# Design review: a minibinder for a bacterial isochorismatase-like domain-containing protein

Target sequence: MHTIKMSAAALERGKKNRGGRDHAFETFDPARTAHVIVDLQNGFMEEGAVSEIPVARDIVPNVNALSQAIRAAGGTNIFLRYTYDPNEKIAWTSWYGDMLGTPFSEGLRKGFAAGEHDHALWPELDVAEGEPVLDKTRFSGFTQGTCDLHKVLQELDVDTVLITGTVTNCCSEATARDAQQLSYKVIFLSDGNAALNDDEHNGTLDSLYPVFADVRTTKEVIGLLNAGAATRTAAE

Starting binder: MLERMLREVETDPDLTAEEARAILLAARRIREAAARSSEPGAREEEELARETHRAAKARHLRLFAKEEGFGFAER

Predicted starting complex, target first:
Amino acid sequence: MHTIKMSAAALERGKKNRGGRDHAFETFDPARTAHVIVDLQNGFMEEGAVSEIPVARDIVPNVNALSQAIRAAGGTNIFLRYTYDPNEKIAWTSWYGDMLGTPFSEGLRKGFAAGEHDHALWPELDVAEGEPVLDKTRFSGFTQGTCDLHKVLQELDVDTVLITGTVTNCCSEATARDAQQLSYKVIFLSDGNAALNDDEHNGTLDSLYPVFADVRTTKEVIGLLNAGAATRTAAE
Amino acid sequence: MLERMLREVETDPDLTAEEARAILLAARRIREAAARSSEPGAREEEELARETHRAAKARHLRLFAKEEGFGFAER
């Protein structure tokens, strides 16, 4: 589990932008909320895997608890999978050909093709029948023409996204930033995302909190979901 | 009306994705209104609206996924 240590400057700027509030999204409609679970696949999760993130195994109980709370509250869980597709129209050569060295690039392309072991969701994830599993061929789930995430969210009338998964400062962060720019309310789970180290993880939290997202723990968000259900049952 | 909507999403073989989505949206609005109401029967209406919304969402996702070609969890 990452040690959370956000910078005083990021916290102060974010609070100032919120008019003195710590959070922008203190209420939200669970029925219009999606829990977007980013890339919790064997290739990131297994000890010794091609792109192993060791902390990612530690966040699974938190991710599962949030998934259960979202189901109970009438929201939607959506699982994203980082995917190599050799047949996509625009090959990602700036990543696989230029940024990455050959052994690592080949490892990712081999492991994250559909049907491969590394591509499959981590078996310890709490996944219910009928929940969408969407492949993406970029870091963000919102890169145009590379994932159905935005279409699915719009069809479900979602206006709020909760972000968990891997890698905090890569696919999770990219997805959160794009969601905000598409006018979704974004809550980024500080104990539901994983990076290679605490510095990279906290760097993302400091980058997102001032303008892109609320940053909250899974217990806090579960509390909001439960309070919302109780409040709606009892006349407000 | 919620009883009819629920029956439609559960049993109508000709229901379209667009019709399922309309029921999803209507059920959500009814649930929100019932949650804010102190009238007799509001809690029963809220429960039925929640059930209808869940069923409509599930039906809509299956119909929409068929149109778009994405999959679901099968575990």

All structures and binding changes here were computed rather than measured, with each variant judged by how a model rated its predicted interface.

Variant 1. R28L, K57W and E68T replaced three charged binder residues. R28 and E68 had formed salt bridges with target D157 and K151, while K57 hydrogen-bonded to T76 and the backbone of G74 and G75. Predicted binding was much weaker than for the starting design. No reliable pose emerged, plausibly because so many polar anchors went at once.

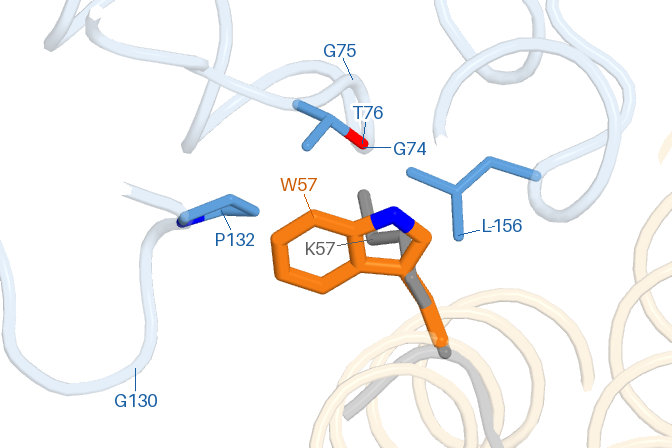
K57W overlaid on the earlier pose near target G74, G75 and T76, with the old side chain gray, the new one orange and target residues blue. In every panel, a dashed line is a polar contact in that particular model; a bond that most other predictions lack is treated as absent in the text.

Variant 2. A35Y and A73Q enlarged two binder alanines. A35 had rested against target R232, and A73, in the binder's strand, touched V127 and made backbone hydrogen bonds with G130 and E131. The pair was computed to be highly unfavorable. The model could not place the binder with confidence, and crowding at either site was a possible cause.

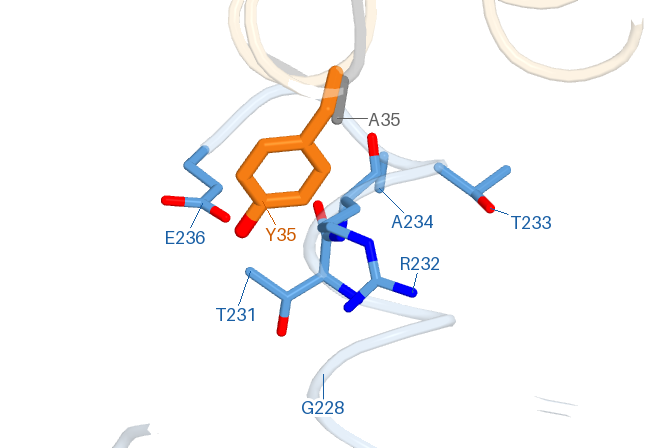
A35Y overlaid on the earlier pose near target T231, R232 and T233.

Variant 3. R21P and R36K altered the binder's second helix. R21 had a salt bridge with target E155 and hydrogen bonds to the backbone of Q154 and E155; R36 had no lasting contact. The variant scored below the starting design. P21 still touched E155, but proline cannot supply those polar bonds and tends to strain helices, making it the likelier culprit.

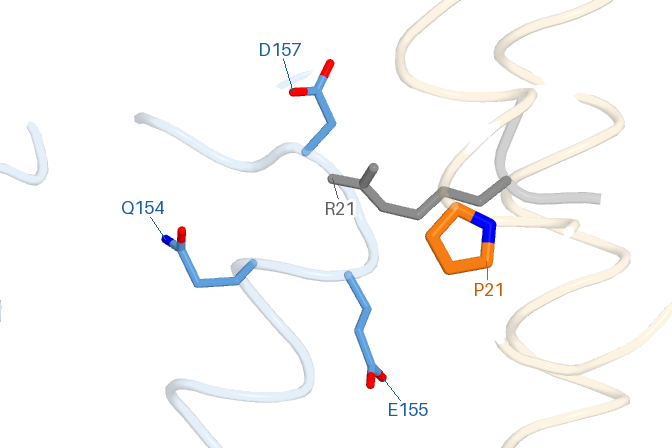
R21P beside target Q154, E155 and D157.

Variant 4. R21N, L24M and E68G changed the binder's partners for target E155 and K151, along with L24, which only grazed L156. Predicted binding was far weaker. There was no dependable pose to inspect, but neither asparagine nor glycine could have preserved the salt bridges.

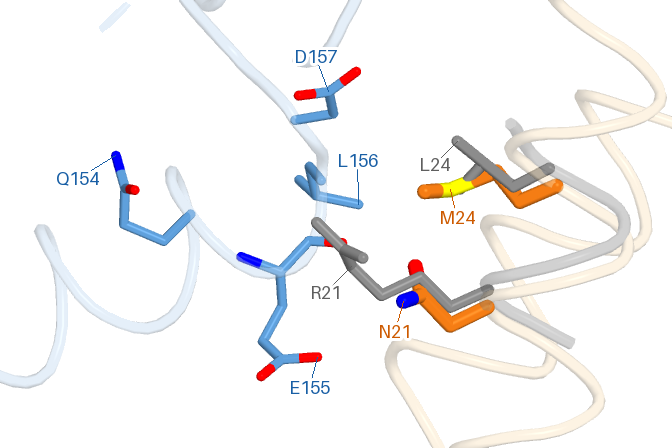
R21N and L24M near target Q154, E155 and L156.

Variant 5. L25K and H53Y replaced binder residues that had lain against target D157 and A31, respectively. The result scored well below the starting design. Its placement was uncertain, and the old contacts did not explain why, since lysine might have suited the acidic D157.

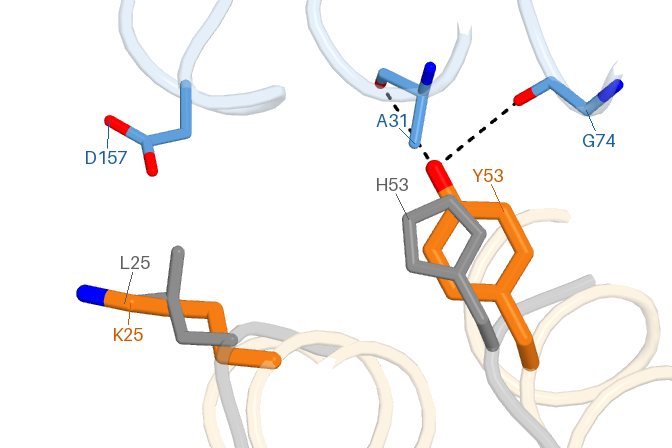
H53Y and L25K with target A31, G74 and D157.

Variant 6. R36Q and E46T removed two peripheral binder charges. R36 had no stable partner, and E46 only brushed target R232 and T233. Predicted binding was essentially unchanged, and the starting design was retained. Neither new residue held a contact. Binder R31 lost its salt bridge with target D29, which suggested that this bridge was dispensable.

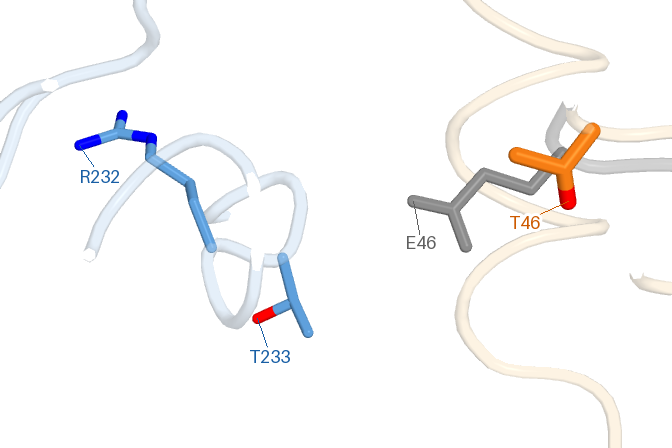
E46T near target R232 and T233.

Variant 7. R31N, E46F and F70E changed the binder's partner for target D29, the marginal E46, and a loop phenylalanine that sat against target L134 and V152. Together they were computed to be unfavorable. The binder shifted: F46 settled on target A230, T231 and R232, but E70 found no steady partner and binder G71 lost its backbone hydrogen bond to V133. Putting a charge on a hydrophobic patch probably loosened the neighboring strand.

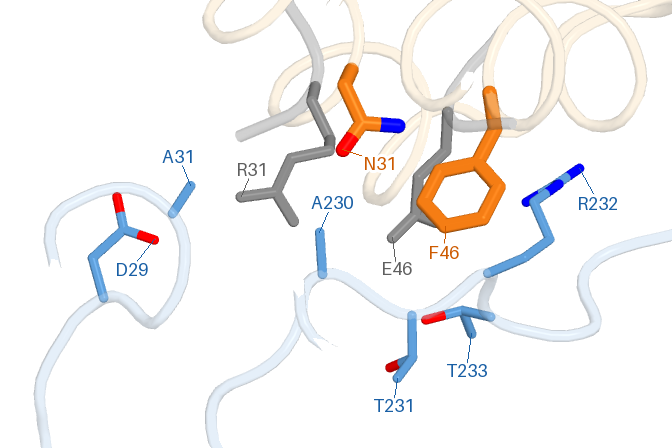
E46F and R31N near target D29, A230, T231 and R232.

Variant 8. R31K and K57Y kept a positive charge opposite target D29 but replaced the binder lysine that bonded to G74, G75 and T76. Predicted binding was much weaker, with no trustworthy pose. Tyrosine likely could not mimic an ammonium group donating hydrogen bonds to several oxygens, although R31K may have contributed.

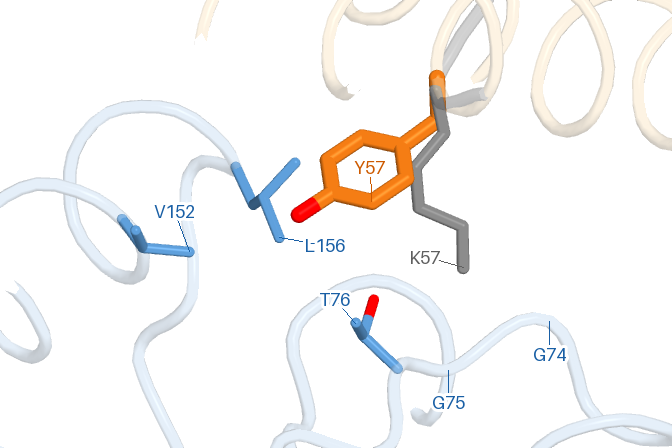
K57Y overlaid on the earlier pose near target G74, G75 and T76.

Variant 9. H53S and L61V shortened two residues in the binder's third helix. H53 had touched target A31, and L61 nestled against P132 and L156. This variant scored far below the starting design. The model found no convincing arrangement, perhaps because the smaller side chains left gaps at the interface.

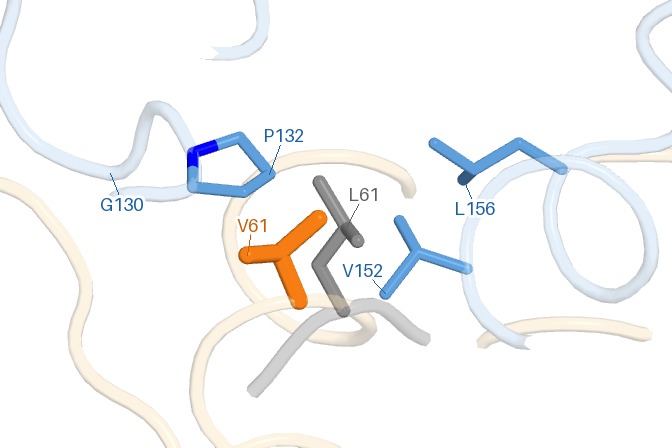
L61V near target P132, V152 and L156.

Variant 10. R31V and K57E removed the binder's charge facing target D29 and reversed the one facing G74, G75 and T76. The swaps were computed to be strongly unfavorable, and no clear pose resulted. Glutamate would be expected to repel the backbone oxygens that lysine had bonded to.

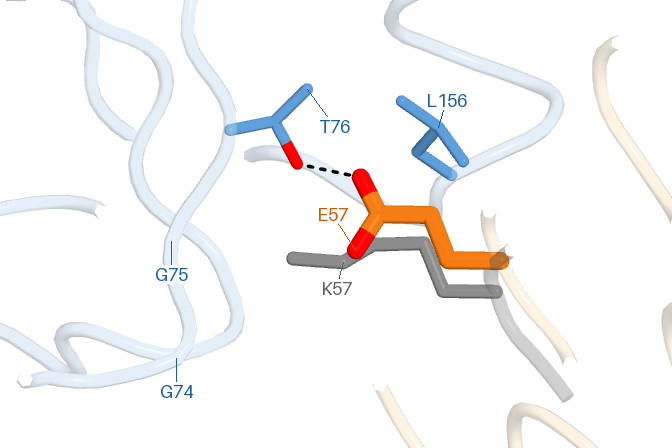
K57E beside target G74, G75 and T76.

Variant 11. L25Y, R28Q and H60Y all faced one acidic stretch of the target. Binder L25 had touched D157, R28 formed a salt bridge with it, and H60 hydrogen-bonded to E155. Predicted binding was far weaker. With the pose unresolved, the lost salt bridge and the added bulk were both plausible causes.

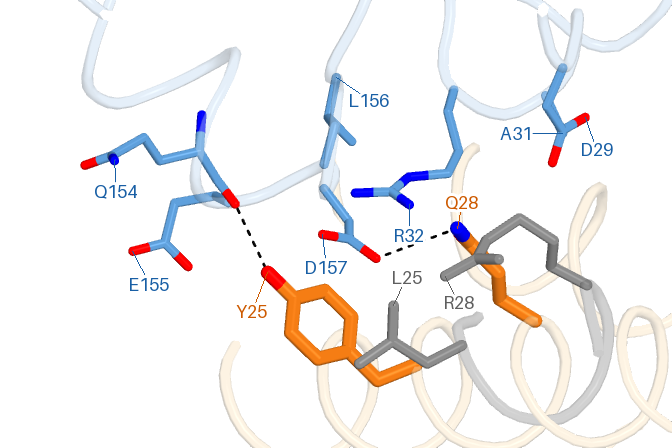
R28Q and L25Y near target R32, E155 and D157.

Variant 12. A35L and F72G enlarged the binder alanine against target R232 and removed the strand side chain lying on G130 and E131. The design scored well below the starting one and could not be positioned reliably. Glycine may have made the strand too flexible, or leucine may have crowded R232.

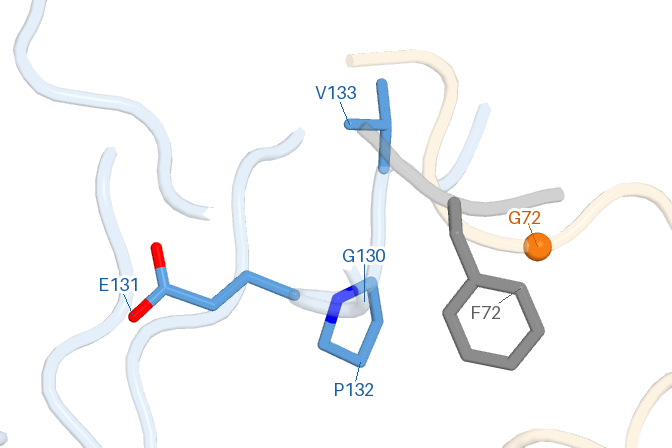
F72G near target G130, E131 and P132.

Variant 13. A35F, G71S and R75Q changed the binder's contact with target R232, the glycine whose backbone paired with V133, and a terminal arginine that skimmed E129. The combination was computed to be very unfavorable, with no credible pose. Every enlargement of A35 had now accompanied a large predicted loss, hinting at limited room, though none was tested alone.

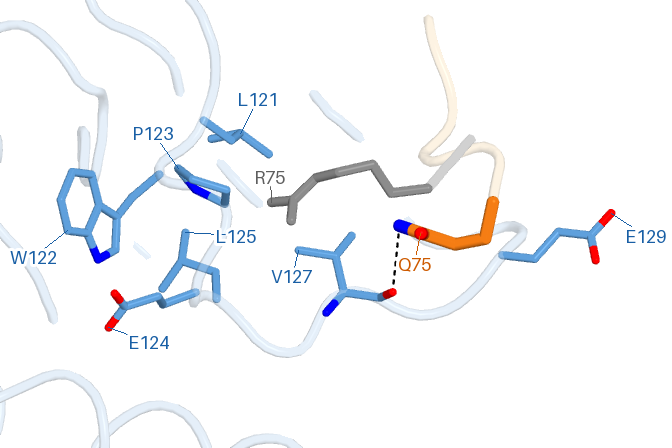
R75Q near target L125, V127 and E129.

Variant 14. L24Y and F64L exchanged leucine and aromatic side chains. Binder L24 had barely reached target L156, while F64 lay across K151, V152 and E155. Predicted binding was much stronger, and this became the best design so far. Y24 pressed against L156 and hydrogen-bonded to its backbone, L64 kept the same partners as F64, and binder F70 gained contact with D148. Tyrosine's reach and hydroxyl offered the clearest explanation, though the smaller leucine may also have eased the fit.

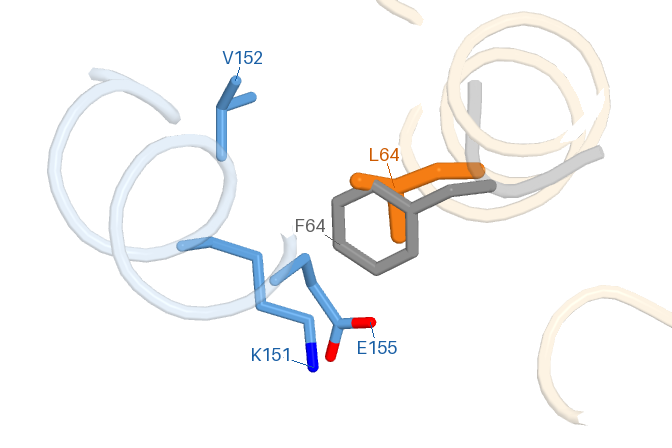
F64L against target K151, V152 and E155.

Variant 15. R21L, L25N and F72H were made on that new design, where binder R21 bonded to target E155, L25 grazed D157, and F72 lay on G130 and P132. The variant scored far below the best design so far. No pose was dependable, but leucine could not have maintained the polar bonds to E155, a likely cost shared with the earlier R21 swaps.

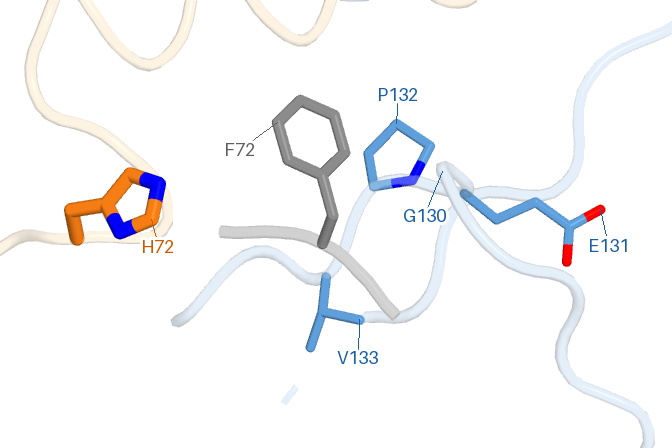
F72H overlaid on the earlier pose near target G130, E131 and P132.

Variant 16. Y24V and E46G shortened the binder tyrosine bonded to target L156 and removed a glutamate that, in this design, formed a salt bridge with R232. Predicted binding was much weaker than for the best design so far. Neither new residue held a contact, and binder K57 lost its bond to G75. The result supported a role for Y24, although the missing salt bridge and a helix-loosening glycine could also have mattered.

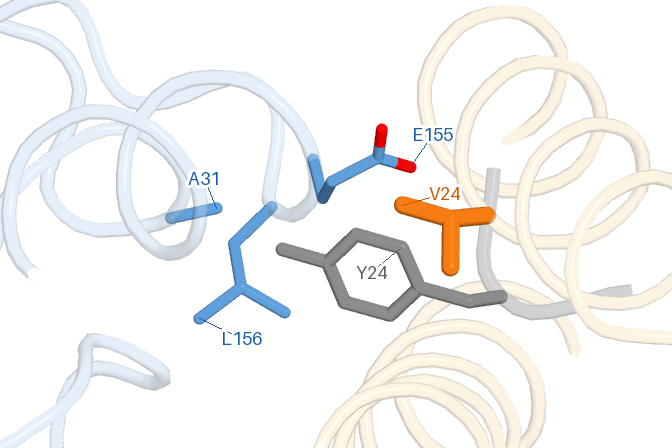
Y24V near target A31, E155 and L156.

Variant 17. G71S and F72V altered the binder's strand, where G71 paired with the backbone of target V133 and F72 touched G130 and P132. The swaps were computed to be favorable and were carried forward. S71 kept the backbone bond, V72 stayed on G130, and binder K57 gained a bond to G74. Valine's preference for strands and serine's lower flexibility than glycine may have steadied the pairing. G71S was thus unlikely to have caused the loss in variant 13 by itself.

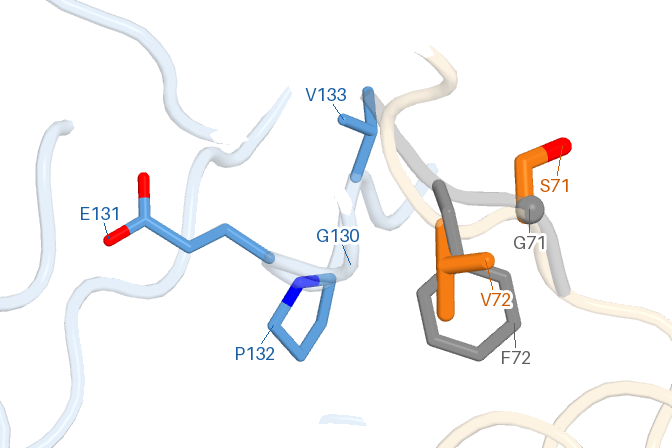
F72V and G71S alongside target G130, E131, P132 and V133.

Variant 18. R50F, H53F and H60L made the binder's third helix more hydrophobic. R50 had no lasting contact, H53 touched target G74, and H60 hydrogen-bonded to E155. This variant scored above the best design so far and replaced it. F50 covered target A73 and G74, F53 covered A31 and G74, and L60 only brushed E155 and L156. The rings probably suited this patch of small residues well enough to offset the lost hydrogen bond. Why the earlier variant containing the similar H53Y fared poorly remained unclear.

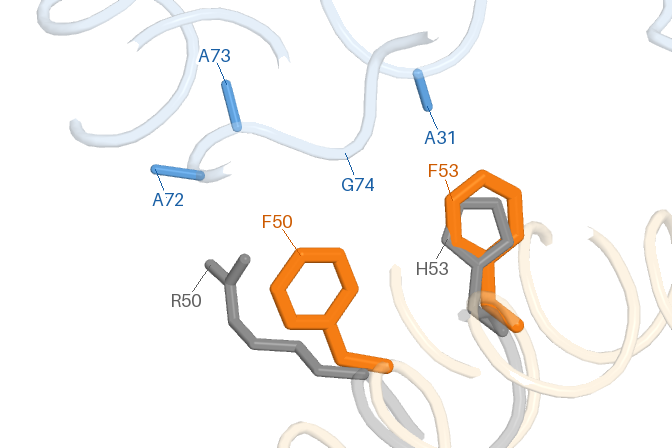
H53F and R50F beside target A31, A72, A73 and G74.

Variant 18 was the best overall, carrying L24Y, R50F, H53F, H60L, F64L, G71S and F72V. Its modelled interface was confident, and its predicted binding was much stronger than the starting design's.

Final binder: MLERMLREVETDPDLTAEEARAIYLAARRIREAAARSSEPGAREEEELAFETFRAAKARLLRLLAKEEGFSVAER

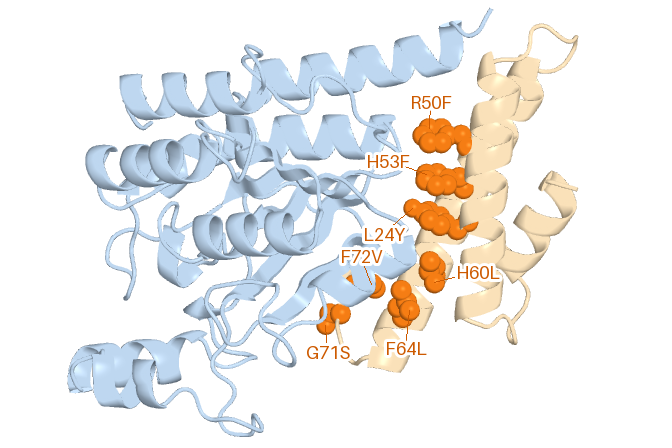
The final complex, with the target pale blue, the binder pale orange and side chains that differ from the start as orange spheres.

The predictions favored a binder with positive charges at three sites: R21 for target E155, R28 for D157, and K57 for T76 and the backbone of G74 and G75. Between R21 and R28, they favored a tyrosine at position 24 that could both pack against L156 and bond to its backbone.

Hydrophobic side chains supplied the rest of the modelled fit: binder L61 on target P132 and L156, L64 against E155, F70 on L134 and V152, and F50 and F53 over the patch formed by A31, A73 and G74. Binder residues 71 to 73 paired with the target backbone at G130, E131 and V133, with serine and valine favored at 71 and 72.

The predictions argued against replacing R21, R28 or K57, enlarging A35, shrinking Y24 or L61, charging position 70, or putting glycine at 72. Binder E68, near target K151, was also best left alone, whereas position 36 and the salt bridge from R31 to target D29 seemed to matter little. Because every variant combined swaps, each single-position preference remained an inference.